# Minibinder designs against an ArsR family transcriptional regulator

Target, an ArsR family transcriptional regulator: MSGSDQLSAVFSALADPTRRAILAELADRDATVTELTAPLPISMPAVSRHLKALERAGLISRTRSGKLRMSRIEAAPLREAADWIERYRRFWDTSLTRLDAHLAAVQAAGRPTDRTTHGPAIPDRESPTKAHDKEN

Starting binder: SDDEDDELFDAFEDFQDDVFDDDDDEFYDLLEEALGGDDEDEDEGSTRLAFPRLASYLRRNYSPDDAERAIRFISAMVRRKLARRAARRR

Predicted structure:
């Protein structure tokens, strides 16, 4: 339940292209508001407003380094959003790709007189890991 | 210099946190008219026309001390925006 509420805050914060650009910069390094503003077509106070929205969503943290505030990306809420999206991966990896991998696994296990082995259903991709290793 | 920008922006960010409401869309719209913009609408003339309206908004809606401090900060940021714009055309 609380994970769903956090997930909504994360997706709401990510729905803005400027906030996504800020996160992309922070993925490379921690940064001050001055550094984040330089490549953007908006003012420093507007960037600061975006940073507060990201901080409220838990997507960044801000700490002092000397006299200046440094912003840092926080990966955990991003991972939760990515995990949610990943549950729907099958809809864009195409049913045909998953079907092909499933058929390959069935074929690998379909004739005991072959040296091929029975593979499990595709766990996350087209990888026929366990059964393939076991026989070959 | 970058050091002066850093000090200016950090000081303004502290002031922004203390004084301005994140939900004051009217303020931020006016502020972006004065400081923002990235296209051919950016020029010294447009900023000079927007700044008095922003200053008037600040004086009407904030204490005299807060309004004058905000105006001082924003004036400094306008000058730096125009300097960066001139350098970018190189």
């Amino acid at each position: 339940m609380s994970g769903s509420d956090q997930l909504s805050a994360v997706f709401s914060a990510l729905a803005d292209p400027t906030r996504r650009a800020i996160l992309a910069e922070l993925a490379d390094r921690d940064a001050t508001v001055t550094e984040l503003t330089a490549p953007l077509p908006i003012s420093m106070p507007a960037v600061s407003r975006h940073l507060k929205a990201l901080e409220r969503a838990g997507l960044i943290s801000r700490t002092r380094s000397g006299k200046l505030r440094m912003s840092r990306i926080e990966a955990a809420p991003l991972r939760e959003a990515a995990d949610w999206i990943e549950r729907y991966r099958r809809f864009w990896d195409t049913s045909l790709t998953r079907l092909d991998a499933h058929l390959a696994a069935v074929q690998a296990a379909g004739r005991p007189t072959d040296r091929t082995t029975h593979g499990p259903a595709i766990p996350d991709r087209e990888s026929p890991t366990k059964a393939h290793d076991k026989e070959n | 210099s970058d050091d002066e920008d850093d000090e200016l922006f950090d000081a303004f960010e502290d002031f922004q946190d203390d004084v301005f409401d994140d939900d004051d869309d009217e303020f931020y719209d006016l502020l972006e008219e004065a400081l923002g913009g990235d296209d051919e609408d950016e020029d010294e003339g447009s900023t000079r026309l927007a700044f008095p309206r922003l200053a008037s908004y600040l004086r009407r809606n904030y204490s005299p001390d807060d309004a004058e401090r905000a105006i001082r900060f924003i004036s400094a940021m306008v000058r730096r925006k125009l300097a960066r714009r001139a350098a970018r055309r190189r």

All structures and binding outcomes here are a computer model's predictions, not measurements.

## D5L+E7R+E13Q+G37S

It would seem that D5L+E7R+E13Q+G37S leaves predicted affinity far below that of the starting design. Glu13, on the binder's first helix, forms a salt bridge with target Arg62 and a hydrogen bond with target Ser48. Neutral Gln13 keeps neither, which may explain the drop, since the other swaps lie at the fringe of the interface.

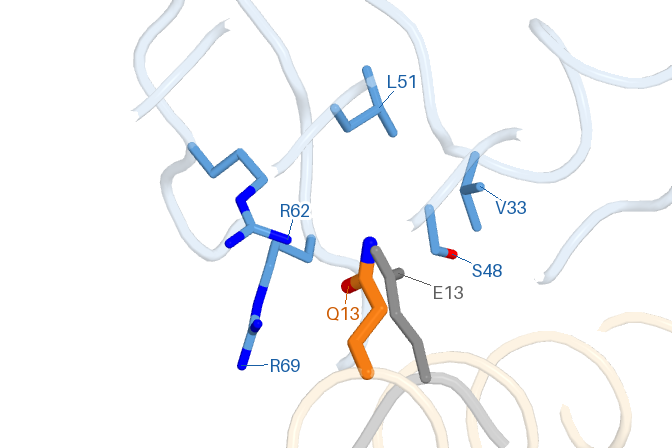
E13Q near target Ser48, Arg62 and Arg69, with the old side chain gray, the new one orange and the target's residues blue. These views use one predicted model apiece and draw its polar contacts as dashes; the text counts only contacts that most of the models share.

## D25T+L31W

If we introduce D25T+L31W, the model predicts much looser binding. On the binder's second helix, Asp25 pairs with target Arg49 and Leu31 rests on target Pro45. The variant has no reliable placement, so lost charge and added bulk are both only suspects.

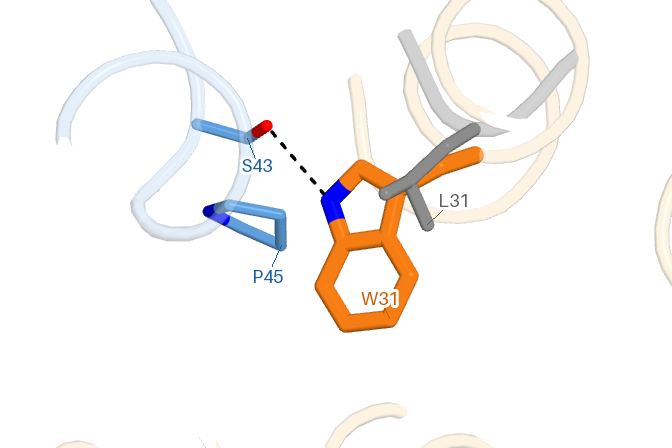
L31W beside target Ser43 and Pro45.

## E13P+D17I+L35T+M77T

With E13P+D17I+L35T+M77T, the predicted interaction suffers greatly, and no clear binding mode emerges. The swaps remove the acids facing target Arg62, Lys52 and Arg69, and shorten two side chains that cover target Pro45. Proline may also disrupt the first helix.

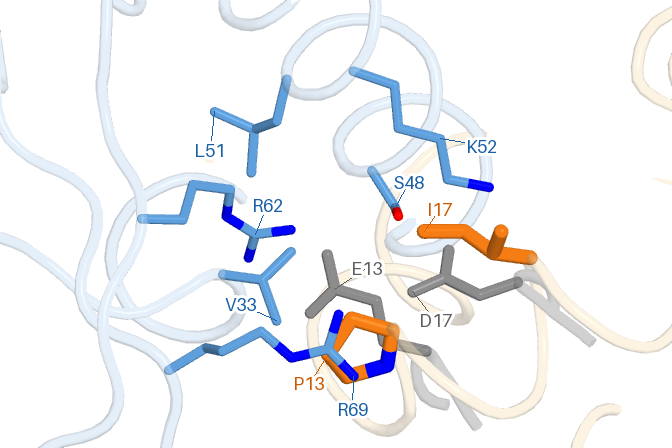
E13P and D17I overlaid on the earlier pose, near target Lys52, Arg62 and Arg69.

## F9N+E13Y+G37F

The binder with F9N+E13Y+G37F should, by prediction, bind less avidly than the running best. Asn9 hydrogen-bonds to target Thr34, where Phe9 only packed, and Tyr13 reaches target Glu55. However, position 13 loses its salt bridge to target Arg62, and binder Asp10 and Asp14 lose theirs to target Arg64. The new bonds apparently do not compensate.

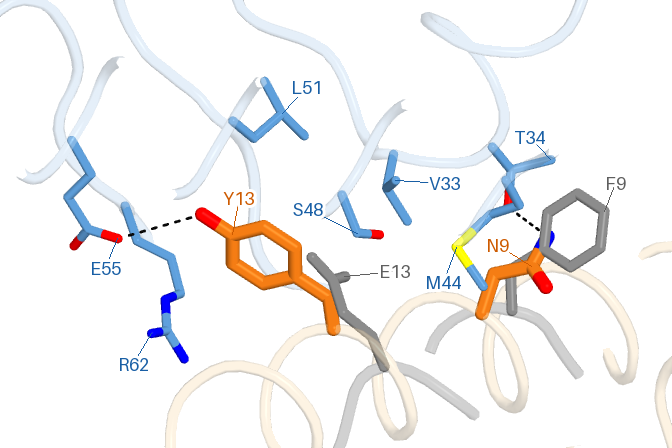
E13Y and F9N among target Thr34, Met44, Glu55 and Arg62.

## F9M+G36L

It would seem that F9M+G36L raises predicted affinity, making this the running best. Phe9 lies against target Thr34 and Met44, whereas flexible Met9 fits against target Val33, Met44 and Pro45. Leu36 packs against target Ile42 and Ser43, where glycine offered almost nothing. Either swap could help by covering nonpolar surface.

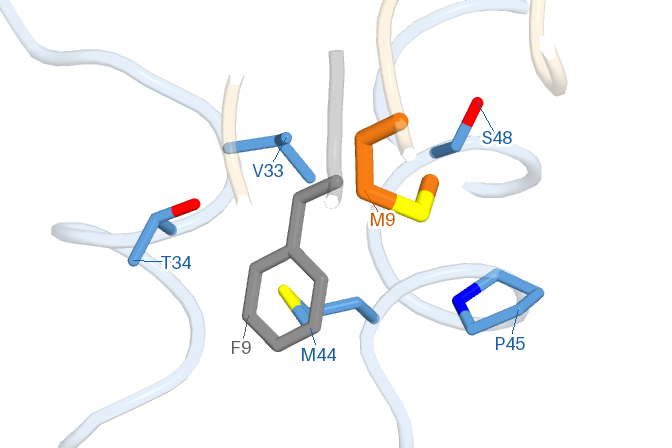
F9M among target Val33, Thr34, Met44 and Pro45.

## D22E+Y28H

If we introduce D22E+Y28H, we can expect much weaker binding. Glu22, in a binder loop, keeps the aspartate's salt bridge to target Arg56 and backbone hydrogen bond to target Arg49. His28 meets that same Arg49, as the tyrosine did. Binder Gln16 loses a hydrogen bond to target Ser48, but the contacts hardly explain so large a fall.

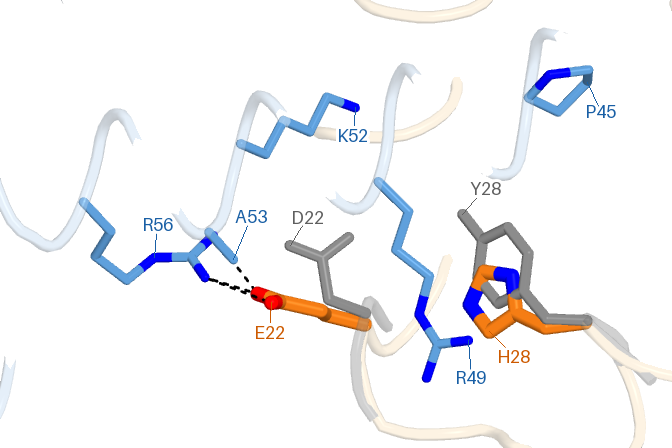
D22E and Y28H near target Arg49 and Arg56.

## E13A+D14F+Q16N+E32K

Under E13A+D14F+Q16N+E32K, the modelled interaction suffers severely, leaving the binder's position uncertain. Binder Glu13 and Asp14 normally engage target Arg62, Arg64 and Arg69, while Gln16 and Glu32 hydrogen-bond to target Lys52 and Ser43, respectively. Removing three acids and adding a lysine probably suits this basic surface poorly.

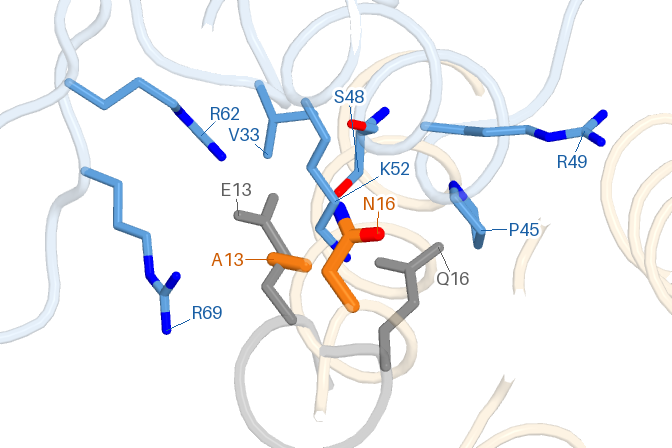
E13A and Q16N superimposed on the earlier pose, near target Ser48, Lys52 and Arg62.

## D5L+Y28H+L35W

The binder with D5L+Y28H+L35W is expected to bind more avidly than the running best, and replaces it. Leu5 adds target Thr34 to the aspartate's contact with target Met44. Trp35 keeps the leucine's contacts with target Ser43 and Pro45 and also reaches Met44, while His28 stays against target Arg49. Fuller nonpolar burial of target Met44 is a plausible cause. D5L and Y28H both appeared in earlier losses, so their effects may depend on accompanying swaps.

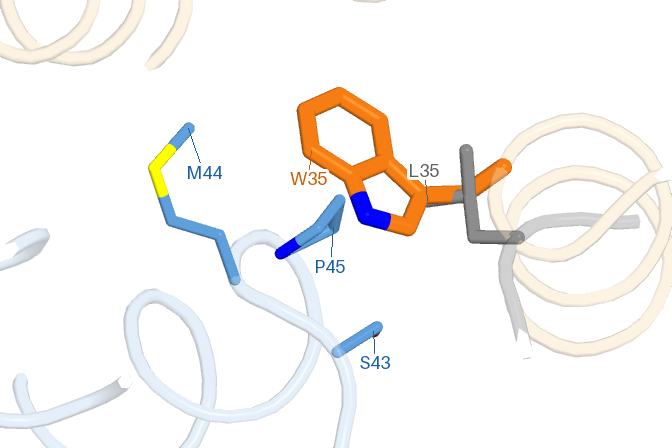
L35W against target Ser43, Met44 and Pro45.

## E13Q+D17W+E32L+M77Y

It would seem that E13Q+D17W+E32L+M77Y leaves computed affinity far lower, with no dependable pose. The swaps remove the charges that pair binder Glu13 with target Arg62 and Arg69, and binder Asp17 with target Lys52. Leucine also lacks the side-chain oxygen with which binder Glu32 bonds to target Ser43. These losses likely matter more than the marginal position 77.

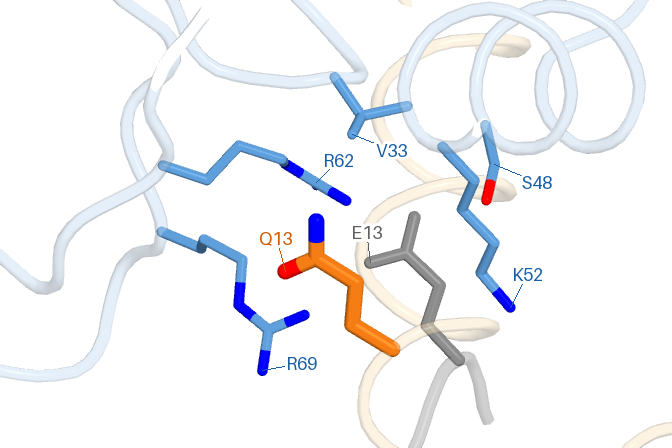
E13Q laid over the earlier pose, near target Ser48, Arg62 and Arg69.

## E13R+D14E+D17E+H28S

If we introduce E13R+D14E+D17E+H28S, the prediction is much looser binding and no settled placement. Arg13 would put positive charge beside target Arg62 and Arg69, suggesting repulsion. The longer acids at binder positions 14 and 17 may also shift their salt bridges, and Ser28 offers target Arg49 less surface than histidine.

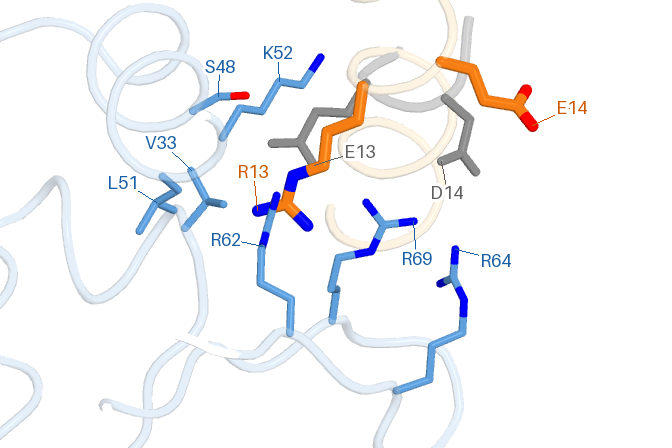
E13R and D14E overlaid on the earlier pose, facing target Arg62, Arg64 and Arg69.

## S1H+D2N+E13Q+D14Q

For the S1H+D2N+E13Q+D14Q variant, the predicted interaction suffers heavily, and the model cannot place the binder with confidence. The first two swaps alter the binder's tip, by target Glu35 and Thr34. The glutamines stay polar but cannot make salt bridges to target Arg62, Arg64 and Arg69, hinting that charge itself matters there.

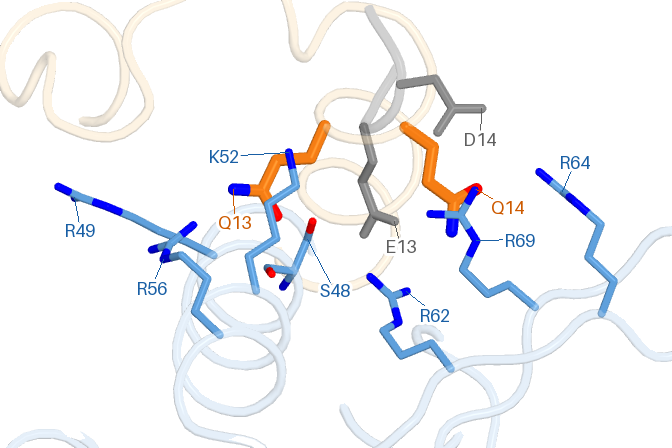
E13Q and D14Q superimposed on the earlier pose, near target Arg62, Arg64 and Arg69.

## L5I+D6L+M77F

The binder with L5I+D6L+M77F is predicted to bind far less avidly than the running best. Binder Asp6 hydrogen-bonds to target Thr32, Thr34 and the backbone of Val33 and Thr34. Leu6 merely packs against target Thr34 and Leu68, and that lost network is the likeliest cause. Ile5 also gives up target Thr34, and Phe77 makes no lasting contact.

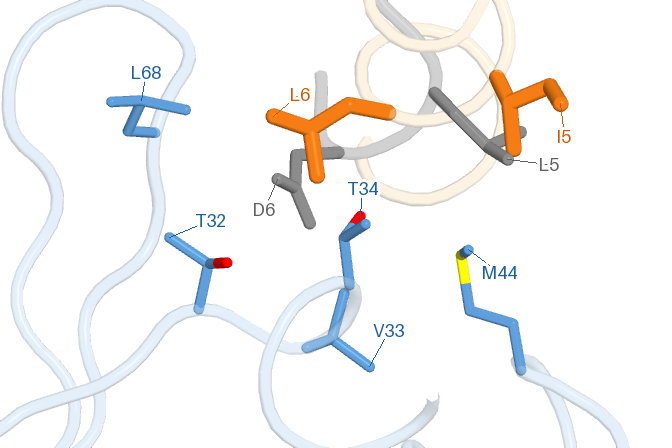
D6L and L5I near target Thr32, Thr34 and Met44.

## L31N+G45E

It would seem that L31N+G45E lowers predicted affinity sharply and leaves the pose unresolved. Polar Asn31 is probably a poor substitute for leucine against the nonpolar ring of target Pro45. Binder Gly45 has no steady contact, though replacing it could constrain its loop.

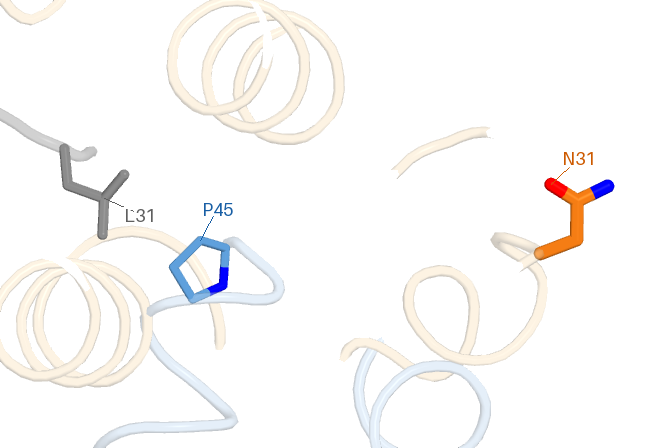
L31N laid over the earlier pose, beside target Pro45.

## D2Q+L5E+D10S+D14G

If we introduce D2Q+L5E+D10S+D14G, we see much looser modelled binding and a shifted pose. Gln2 and Glu5 disengage from the target, giving up Thr34 and Met44. Ser10 keeps a hydrogen bond to the backbone of target Arg69, but neither it nor Gly14 can pair with target Arg64. Binder Asp6 also loses part of its network, so the damage appears widespread.

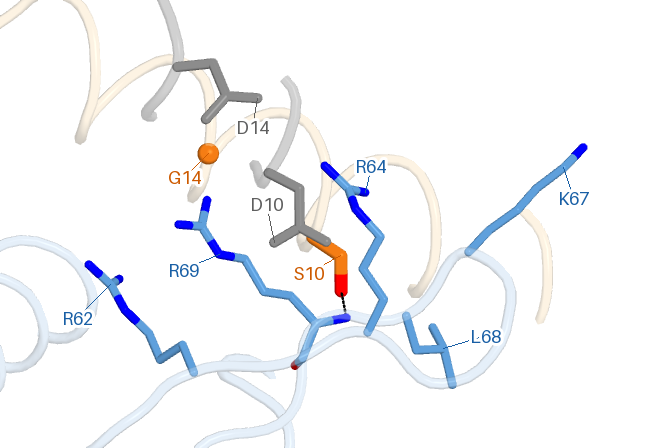
D10S and D14G near target Arg64, Leu68 and Arg69.

## D10A+D22E+D43S+A83E

With D10A+D22E+D43S+A83E, the predicted interaction benefits, and this design becomes the running best. Ala10 gives up the salt bridge to target Arg64 but still packs against target Arg69 and bonds to it through the backbone. Glu22 loses its backbone bond to target Arg49, keeps its salt bridge to target Arg56 and now packs against it too. Binder positions 43 and 83 make no steady contact. The contacts do not clearly explain the gain, although alanine may stabilize the first helix.

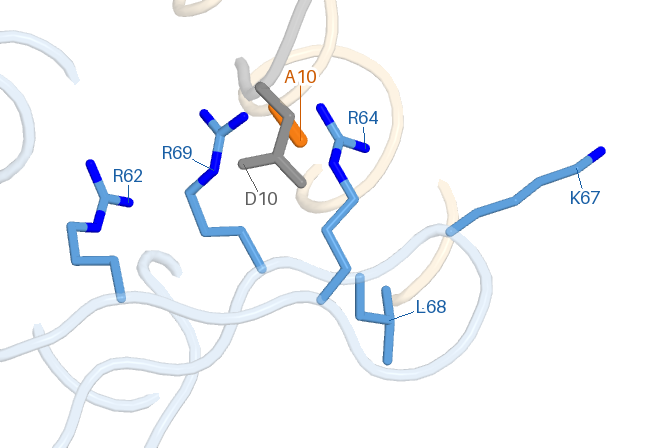
D10A near target Arg64, Leu68 and Arg69.

## D6E+M9R+E22L

The binder with D6E+M9R+E22L should bind far less avidly than the running best, according to the model, which finds no convincing pose. Arg9 would bring charge to the site Met9 fills between target Val33, Met44 and Ser48. Leu22 cannot pair with target Arg56, and Glu6 lengthens the acid facing target Thr32 and Thr34. Any of these could contribute.

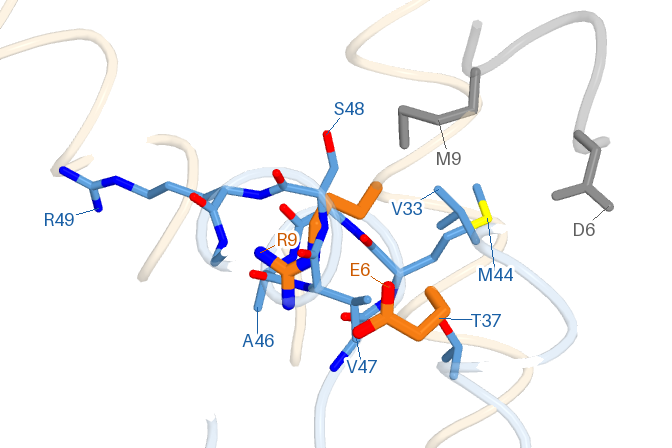
D6E and M9R overlaid on the earlier pose, near target Val33, Met44 and Ser48.

## D2A+D6N+Q16S+H28K

It would seem that D2A+D6N+Q16S+H28K leaves predicted affinity much lower, with the binder's placement in doubt. Ala2 and Asn6 remove two acids beside target Thr34, and asparagine may not reproduce the aspartate's hydrogen bonds. Ser16 may fall short of target Lys52, while Lys28 could repel target Arg49.

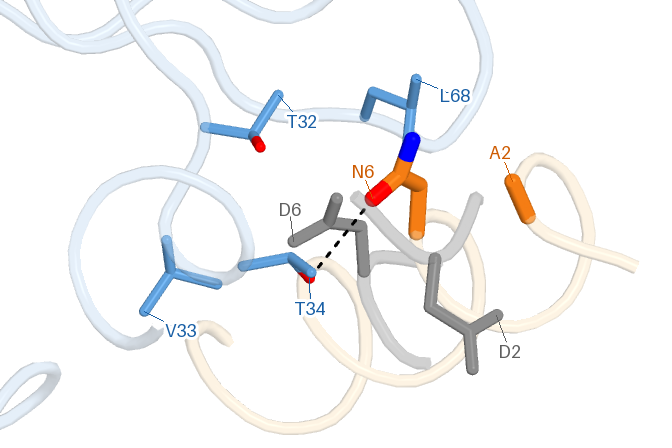
D6N and D2A near target Thr32, Val33 and Thr34.

## D6E+L31F

If we introduce D6E+L31F, binding is expected to loosen greatly. Glu6 keeps hydrogen bonds to target Thr32 and Thr34 but loses the aspartate's bonds to the target backbone, and nearby packing by binder Asp3, Leu5 and Met9 thins. The longer acid may fit poorly, though Phe31, still against target Pro45, could share the blame.

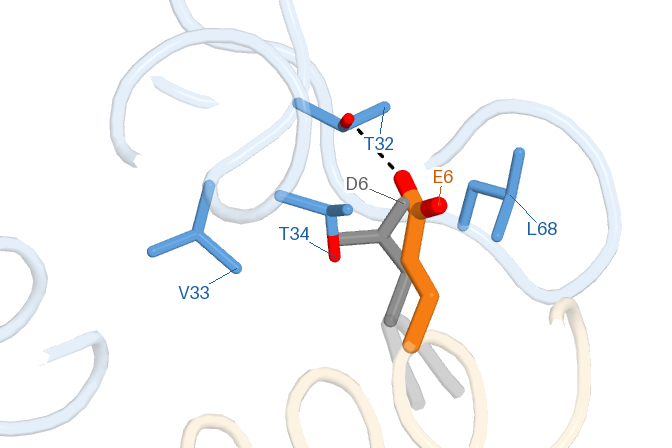
D6E beside target Thr32, Val33, Thr34 and Leu68.

## D3I+E13Y+D14W+D17Q

With D3I+E13Y+D14W+D17Q, the computed interaction suffers badly and yields no trustworthy pose. Ile3 replaces an acid lying against target Leu68. The other swaps remove the charges facing target Lys52, Arg62, Arg64 and Arg69, and aromatic rings apparently cannot stand in for them.

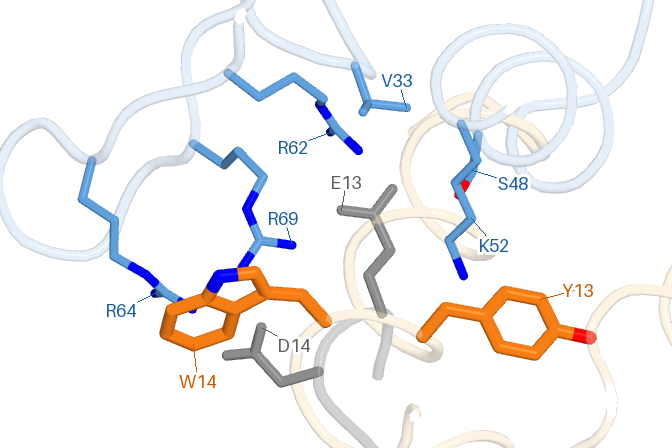
E13Y and D14W superimposed on the earlier pose, near target Arg62, Arg64 and Arg69.

## What the target wants from a binder

The best design overall carries D5L+F9M+D10A+D22E+Y28H+L35W+G36L+D43S+A83E. It is predicted to bind far better than the start, with a confidently modelled interface.

Final binder: SDDELDELMAAFEDFQDDVFDEDDDEFHDLLEEAWLGDDEDESEGSTRLAFPRLASYLRRNYSPDDAERAIRFISAMVRRKLERRAARRR

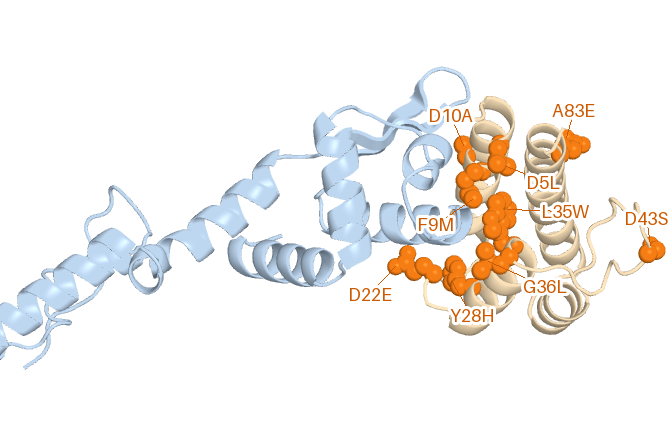
The final complex, with the target pale blue, the binder pale orange and the side chains that differ from the start as orange spheres.

No swap is tested alone, so these preferences are inferred from combinations. The predictions favor acids along the target's basic face: binder Glu13 against Arg62 and Arg69, Asp14 against Arg64 and Arg69, Asp17 against Lys52, Glu22 against Arg56, and Asp25 against Arg49. Every design that alters position 13, 14 or 17 fares worse, whereas position 10 can do without its acid.

They also favor aspartate at binder position 6, where it bonds to target Thr32, Thr34 and the adjacent backbone. Designs with glutamate, asparagine or leucine there all fall well behind. Binder Gln16 and Glu32 supply further hydrogen bonds, to target Lys52 and Ser43.

Around target Val33, Met44 and Pro45, the predictions favor well-fitted nonpolar side chains: binder Leu5, Met9, Leu31 and Trp35. They argue against putting polar or charged groups on that patch, enlarging binder Leu31 to an aromatic, or placing positive charge opposite the target's arginines.